User: The target is Immunity protein 50 from Eubacteriales, possibly a single domain of it, and the binder is a 94-residue minibinder.

Target sequence: MEARLEYCGNYIEIADFHHSVDEEKNGNPYNCAFDIKVRSGVFSGIADGCEYDYMELQNFITALEEMISFKRKEVTFIEIGYGNKIVFNCDRAGHIKVSGDIQGDVGSHILKFEFMTDQTVFPKFIKGLKSL

Starting binder: SVIRLFQEAMRRLIEEEEIDDPEFREFVRAGGITDDGDVPEDIPVQLRQYRDLHILNVVSSDYRYRFRIWPGKDGETRVSASRRPRPGSSRRRR

Co-folded model of the target and the binder:
């Protein structure tokens, strides 16, 4: 299962998503596991071993919906395994900057990324996130 | 302390799982992480905190280890451990 935000050859993707209902029932906040895939210009990378709380995924979806409705200018997604980060910044015209950091091996590899999008690609991304 | 709990979790993982990872075993035998963050060898480690959840990531040549410490629903300290093969490792399929 995946959700991809893609614009002009650049993308971020929540990939290979797994939600453990058993871990969630046990009250464990690390009940989702996935990869983050990024392409930004000529560079691409994969951060595996990402973790998240399924309930917080709903908050992220809501925040993105608020952003594309001009109710919020910035949304930050930080996964709990390694701290991989994606930041969304929306301007008054609906242009949305996607930026952040993902890592490979601890201490060895980092991909810092930044690329422009706009609101038009977010409904599909949000629909993908809701299907996770 | 959280450091002491991580040291106990690492020792328990070795004992219970019969870990075949000499680099990790030596890291733990030599004391692992300390209260001041020193490590006996140049083995990559990362300590993280997310609210009440504390995470230790340890990377050997063959495996990536993650230890998680948090208060459970009943306020009792919970400990979780996982191990994943590194990409390109001969043990990737385990």
């Amino acid at each position: 299962m995946e959700a991809r935000l893609e614009y002009c050859g650049n993308y971020i993707e929540i990939a290979d998503f797994h939600h453990s209902v058993d871990e969630e029932k046990n009250g464990n906040p690390y009940n989702c596991a996935f990869d983050i895939k990024v392409r930004s210009g000529v560079f691409s990378g994969i951060a595996d071993g990402c973790e998240y709380d399924y309930m917080e995924l709903q908050n992220f979806i809501t925040a993105l919906e608020e952003m594309i409705s001009f109710k919020r200018k910035e949304v930050t997604f930080i996964e709990i395994g390694y701290g991989n980060k994606i930041v969304f910044n929306c301007d008054r015209a609906g242009h949305i900057k996607v930026s952040g950091d993902i890592q490979g091996d601890v201490g060895s590899h980092i991909l810092k990324f930044e690329f422009m999008t706009d609101q038009t690609v977010f409904p599909k991304f949000i629909k993908g996130l809701k299907s996770l | 302390s959280v450091i002491r709990l991580f040291q106990e979790a690492m020792r328990r993982l070795i004992e219970e799982e019969e870990i075949d990872d000499p680099e990790f075993r030596e890291f733990v035998r030599a004391g692992g992480i300390t209260d001041d963050g020193d490590v006996p060898e140049d083995i990559p480690v990362q300590l993280r905190q997310y609210r009440d959840l504390h995470i230790l990531n340890v990377v050997s040549s063959d495996y990536r280890y993650r230890f998680r410490i948090w208060p459970g629903k009943d306020g009792e300290t919970r400990v979780s451990a996982s191990r994943r093969p590194r990409p390109g490792s001969s043990r990737r399929r385990r």

Where do they meet?

Reply: The binder's strands and loops lie against a loop-rich site. On the target, this includes the stretch from E24 to Y30, a patch around I80, G81 and Y82, nearby V106, and the acidic D48, E51, E56 and D105. All structures and binding effects here are computed estimates, and confirming them would take experiments.

User: With the starting binder as the working design, what does Y50R/R66M do?

Reply: It is predicted to impair binding. Position 50 touches target I80 either way. Binder R66, however, forms a salt bridge with target E51 and a hydrogen bond to the target's G49 backbone, while methionine keeps only contact with target G81 and Y82. Losing those polar links is the likelier cause.

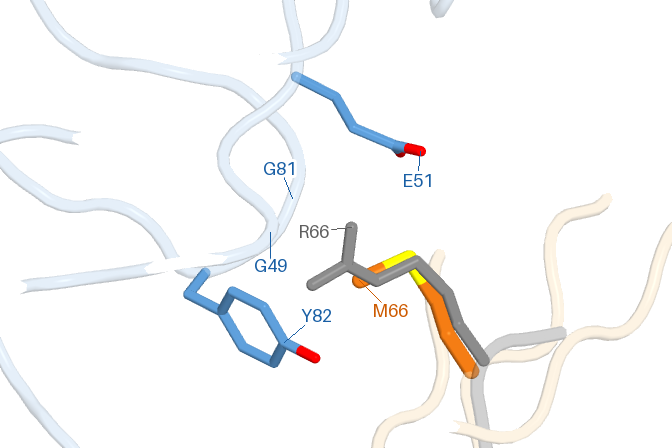
Close-up of R66M with target G49, E51, G81 and Y82, showing the old side chain in gray, the new one in orange and the target in blue. In every panel, a dashed line is a polar contact in that particular model; the text follows the consensus of the predictions, so the two can differ.

User: What about R48T/R64W?

Reply: Predicted binding is much weaker. Binder R48 hydrogen-bonds to the target's I80 backbone and lies against target Y82, whereas the short threonine makes no lasting contact. Tryptophan at 64 trades a salt bridge with target D48 for simple contact. Either loss could contribute.

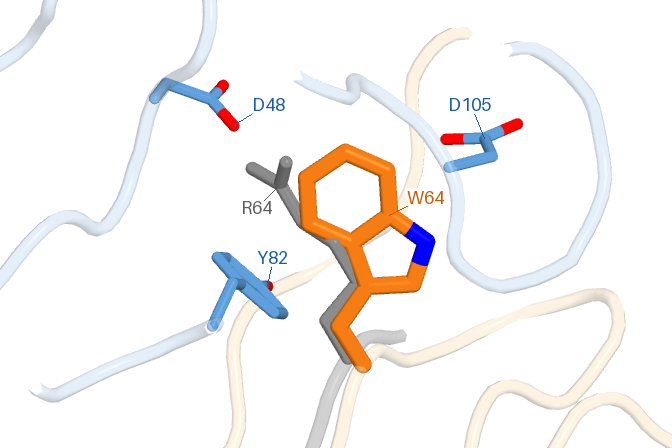
Close-up of R64W with target D48, Y82 and D105.

User: And N57H?

Reply: Predicted affinity is about the same. Histidine stays against target Y82 but lacks the asparagine's hydrogen bond to the target's G81 backbone. Binder I55 gains contact with target I80, which may compensate. The working design is unchanged.

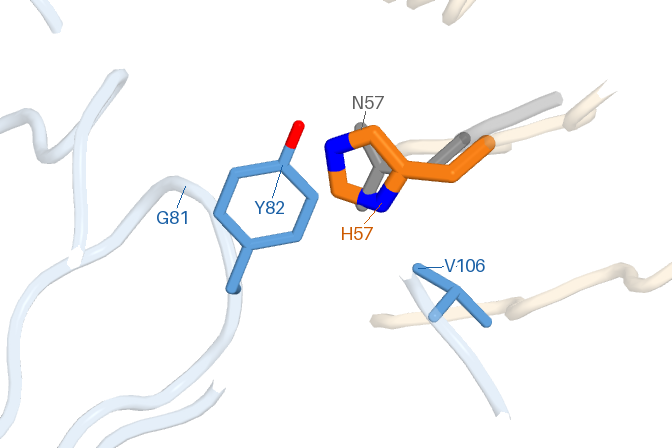
Close-up of N57H with target G81, Y82 and V106.

User: How does V45I/Q46E fare?

Reply: The modelled interface deteriorates. Position 45 only grazes target V106 with either side chain. Glutamate at 46 still meets that valine but loses the glutamine's hydrogen bond to the target's Y82 backbone. It also brings negative charge to an acidic site, which may add to the cost.

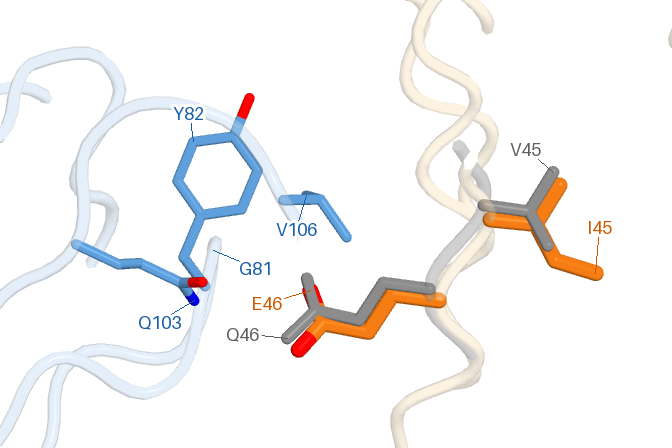
Close-up of V45I/Q46E with target G81, Y82, Q103 and V106.

User: What happens with K73E/S80A?

Reply: This variant is a poorer predicted binder. Glutamate at 73 remains beside target N26 and G27, but the lysine's hydrogen bond to the target's K25 backbone is gone. Alanine at 80 lacks the hydroxyl that bonds to target Y30. Both edits remove a donor, so their effects cannot be separated.

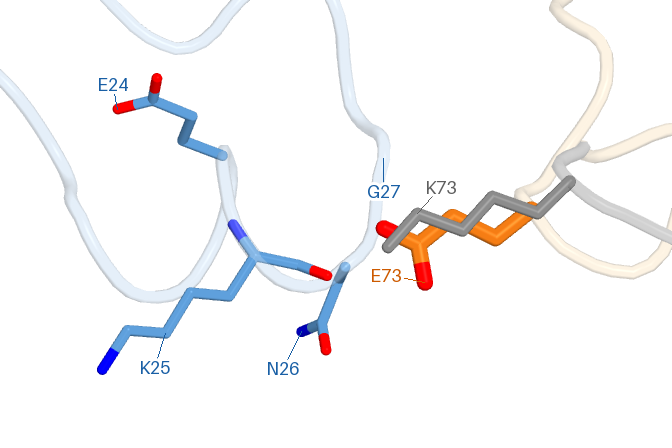
Close-up of K73E with target E24, K25, N26 and G27.

User: And Q46Y/I55L?

Reply: Predicted binding is essentially unchanged, so the working design stays. Tyrosine keeps contact with target V106 but drops the bond to the target's Y82 backbone, and binder P44 and V59 lose touch with V106. Meanwhile, leucine settles against target Y30 and G81, and binder H54 gains a backbone hydrogen bond with Y30. The gains may offset the losses.

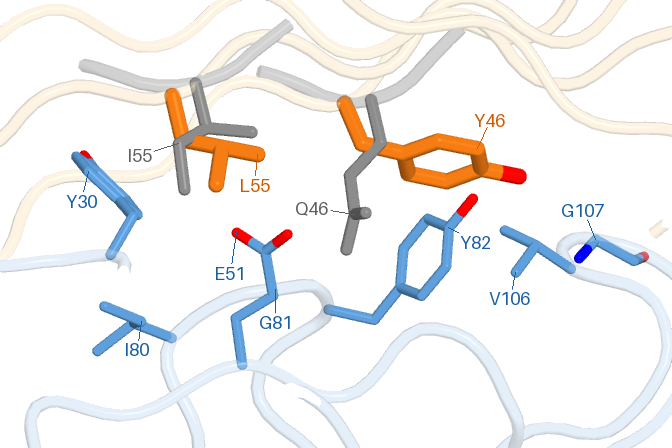
Close-up of Q46Y/I55L with target Y30, E51, I80, G81, Y82, V106 and G107.

User: What does Y50H/L53K do?

Reply: It is predicted to improve binding, and it becomes the working design. Histidine gives up the tyrosine's contact with target I80, while lysine touches target P29 as leucine does. The new contacts arise next door: binder H54 makes a backbone hydrogen bond with target Y30, and binder I55 rests on target Y30 and G81. That strand may sit better, and added positive charge may help, but neither edit can be credited alone.

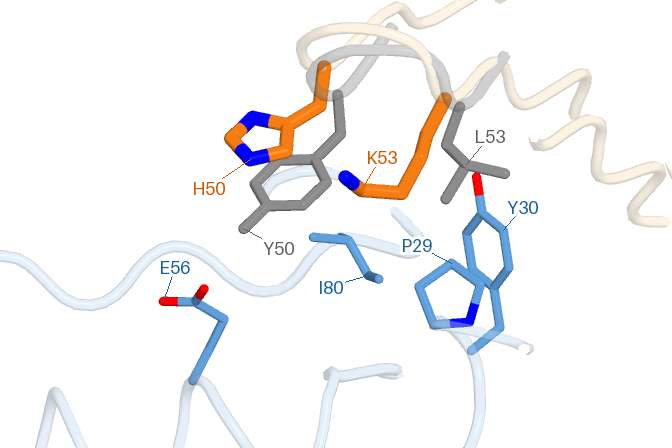
Close-up of Y50H/L53K with target P29, Y30, E56 and I80.

User: From there, what about V59A/R68L?

Reply: Predicted affinity is lower. Alanine still reaches target V106 and leucine still meets target Y30, but binder R68's salt bridge with target E51 disappears. So do the new contacts of binder H54 and I55. Binder R64 gains a hydrogen bond to target Y82, apparently too little to compensate.

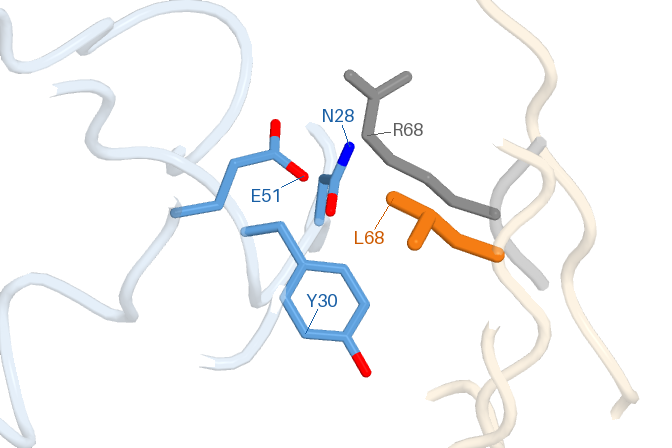
Close-up of R68L with target N28, Y30 and E51.

User: And R64K?

Reply: The modelled interface holds steady, and the edit is not kept. Lysine preserves the salt bridge with target D48 and adds another with target D105, suggesting that either positive side chain suits this acidic spot.

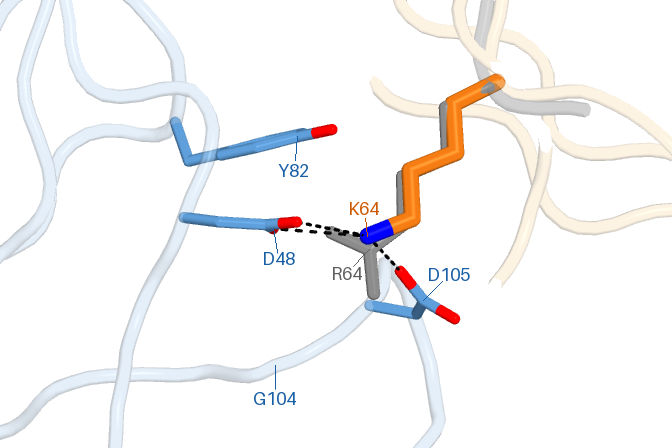
Close-up of R64K with target D48, Y82, G104 and D105.

User: How does K53I/R68L compare?

Reply: Predicted binding is about level with the working design, which stays. Isoleucine keeps the contact with target P29. Position 68 again loses its salt bridge with target E51, and binder H54 and I55 leave target Y30. Here, though, binder H50 hydrogen-bonds to target E56, and both H50 and I55 meet target I80. Binder R68 therefore seems replaceable when other contacts make up for it.

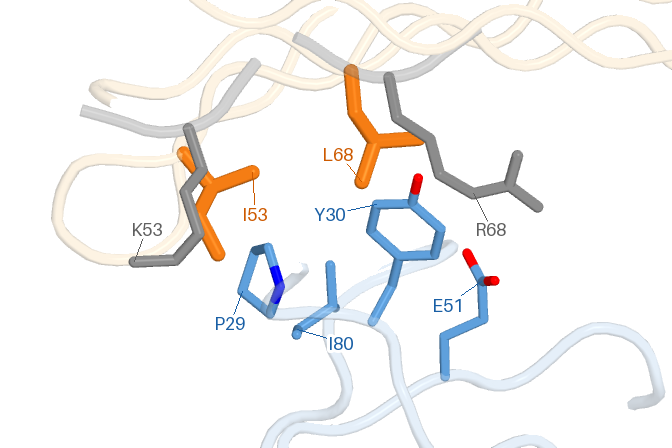
Close-up of K53I/R68L with target P29, Y30, E51 and I80.

User: What about R66F/R68I?

Reply: The pair is predicted to impair binding. Both new side chains touch target Y30, but neither can pair with target E51 as the arginines do. Position 66 also loses its bond to the target's G49 backbone, and binder H54 and I55 lose their contacts. Leaving that target glutamate without a charged partner is a plausible cause.

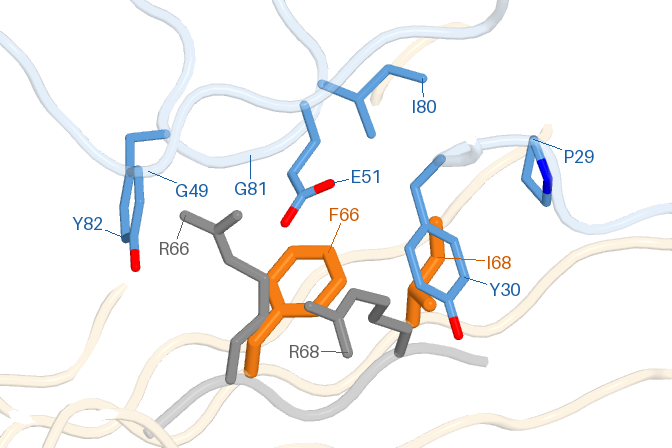
Close-up of R66F/R68I with target P29, Y30, G49, E51, I80, G81 and Y82.

User: And R48P/K73R?

Reply: Predicted binding is weaker. Arginine at 73 retains the lysine's contacts and adds a hydrogen bond to the target's E24 backbone. Proline at 48 loses contact with target Y82 and, lacking a backbone NH, may disturb its strand. That makes proline the likelier culprit, though it is not tested alone.

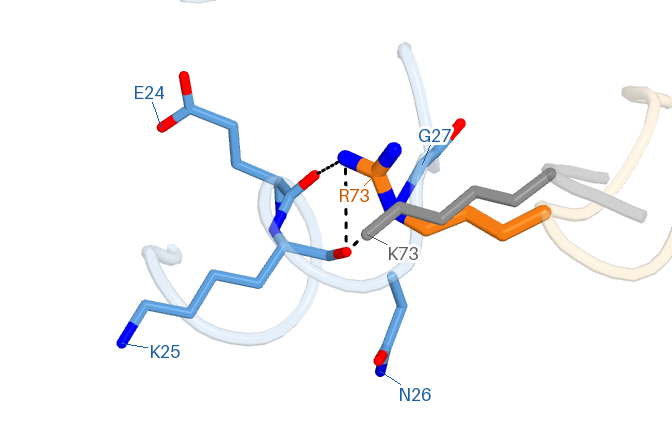
Close-up of K73R with target E24, K25, N26 and G27.

User: What comes of N57H/R64A?

Reply: The modelled interface deteriorates. This time histidine keeps the bond to the target's G81 backbone and also touches target V106. Alanine loses the salt bridge with target D48, while binder Q46 and H54 lose their hydrogen bonds. Since N57H alone is neutral in the starting binder, suspicion falls on R64A.

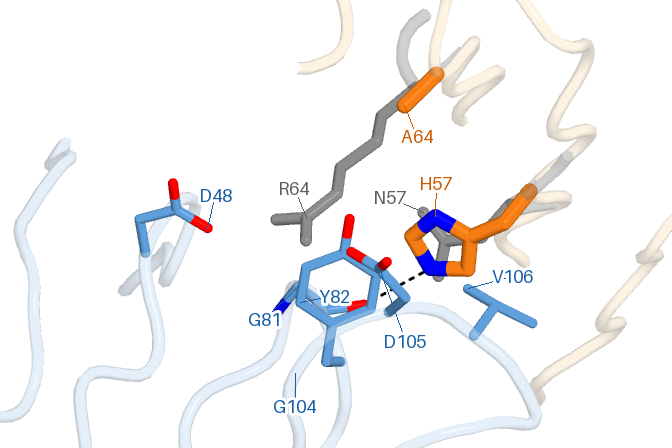
Close-up of N57H/R64A with target D48, G81, Y82, G104, D105 and V106.

User: And R48Y/R84G?

Reply: Predicted affinity shows no clear change, so neither edit is carried forward. Position 48 shifts from target Y82 to G83, and binder positions 84 and 64 both lose their salt bridges with target D48. New contacts may compensate, including a hydrogen bond from binder R66 to the target's G81 backbone. Pairing with target D48 thus appears not to be essential.

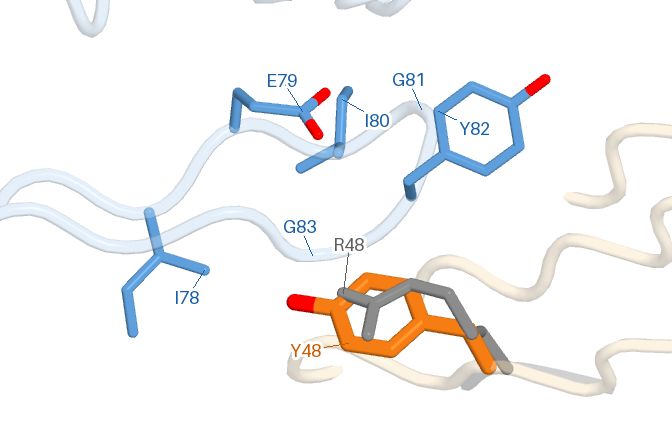
Close-up of R48Y with target I78, E79, I80, G81, Y82 and G83.

User: What does I55V do?

Reply: This variant is a better predicted binder and becomes the working design. Isoleucine rests against target Y30 and G81, while the smaller valine only brushes them and target I80. The contacts do not explain the gain, although valine suits a strand and might ease crowding.

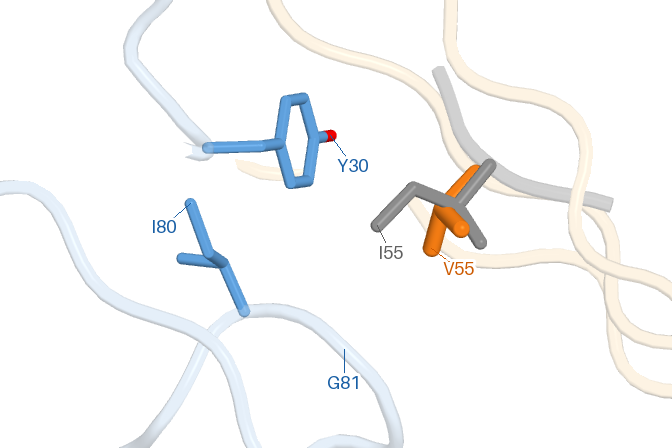
Close-up of I55V with target Y30, I80 and G81.

User: And T77L?

Reply: Predicted binding stays about the same, and the edit is not kept. Neither side chain makes lasting contact with the target. Elsewhere, binder K53 gains contact with target I80, while binder K73 loses contact with target N26 and G27.

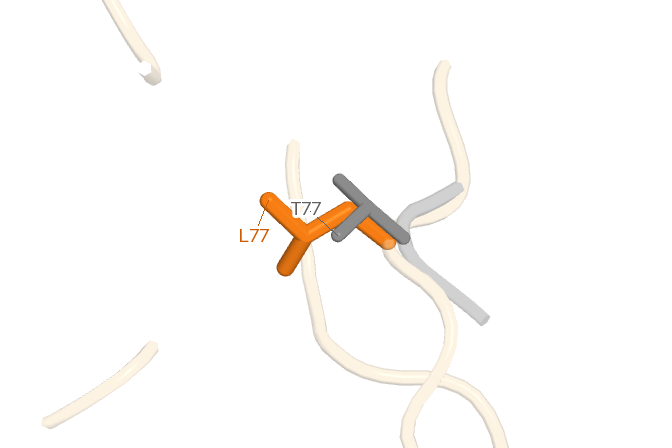
Close-up of T77L, with no target residue near enough to be drawn.

User: Which design is best overall?

Reply: The working design, carrying Y50H/L53K/I55V. Its predicted binding is stronger than the starting binder's, and its interface is modelled with confidence.

Final binder: SVIRLFQEAMRRLIEEEEIDDPEFREFVRAGGITDDGDVPEDIPVQLRQHRDKHVLNVVSSDYRYRFRIWPGKDGETRVSASRRPRPGSSRRRR

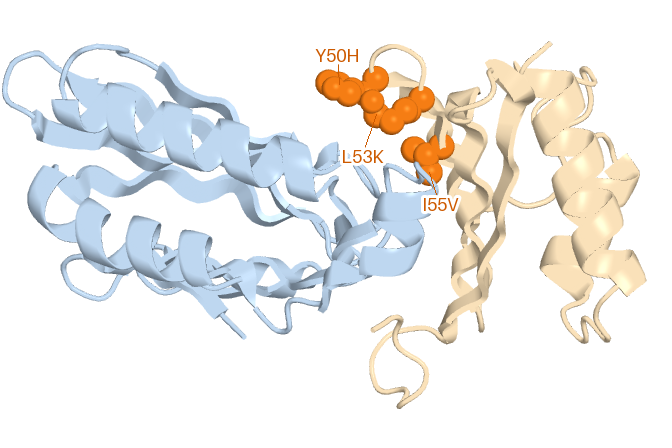
The whole final complex, with the target in pale blue, the binder in pale orange and the side chains that differ from the start as orange spheres.

User: So what does this target want from a binder?

Reply: The predictions favor positive side chains facing its acidic residues: arginine at binder position 66 for target E51, supported by R68, and arginine or lysine at 64 near target D48 and D105. Binder R51 and R86 add salt bridges with target E56 and D105, though neither is varied here.

Hydrogen-bond donors at binder 46, 57 and 73 suit the target's exposed backbone, and a large side chain at 48 keeps contact near target Y82 and G83. Binder W70 covers target N28 to Y30, while P44 and V59 meet target V106. The favored combination also has histidine at 50, lysine at 53 and a compact valine at 55, with the binder's H54 backbone bonded to target Y30.

The predictions argue against hydrophobic replacements at binder 66, uncharged residues at 64, glutamate at 46 or 73, and threonine or proline at 48. Each of those warnings comes from paired edits, so the blame on any single position remains an inference.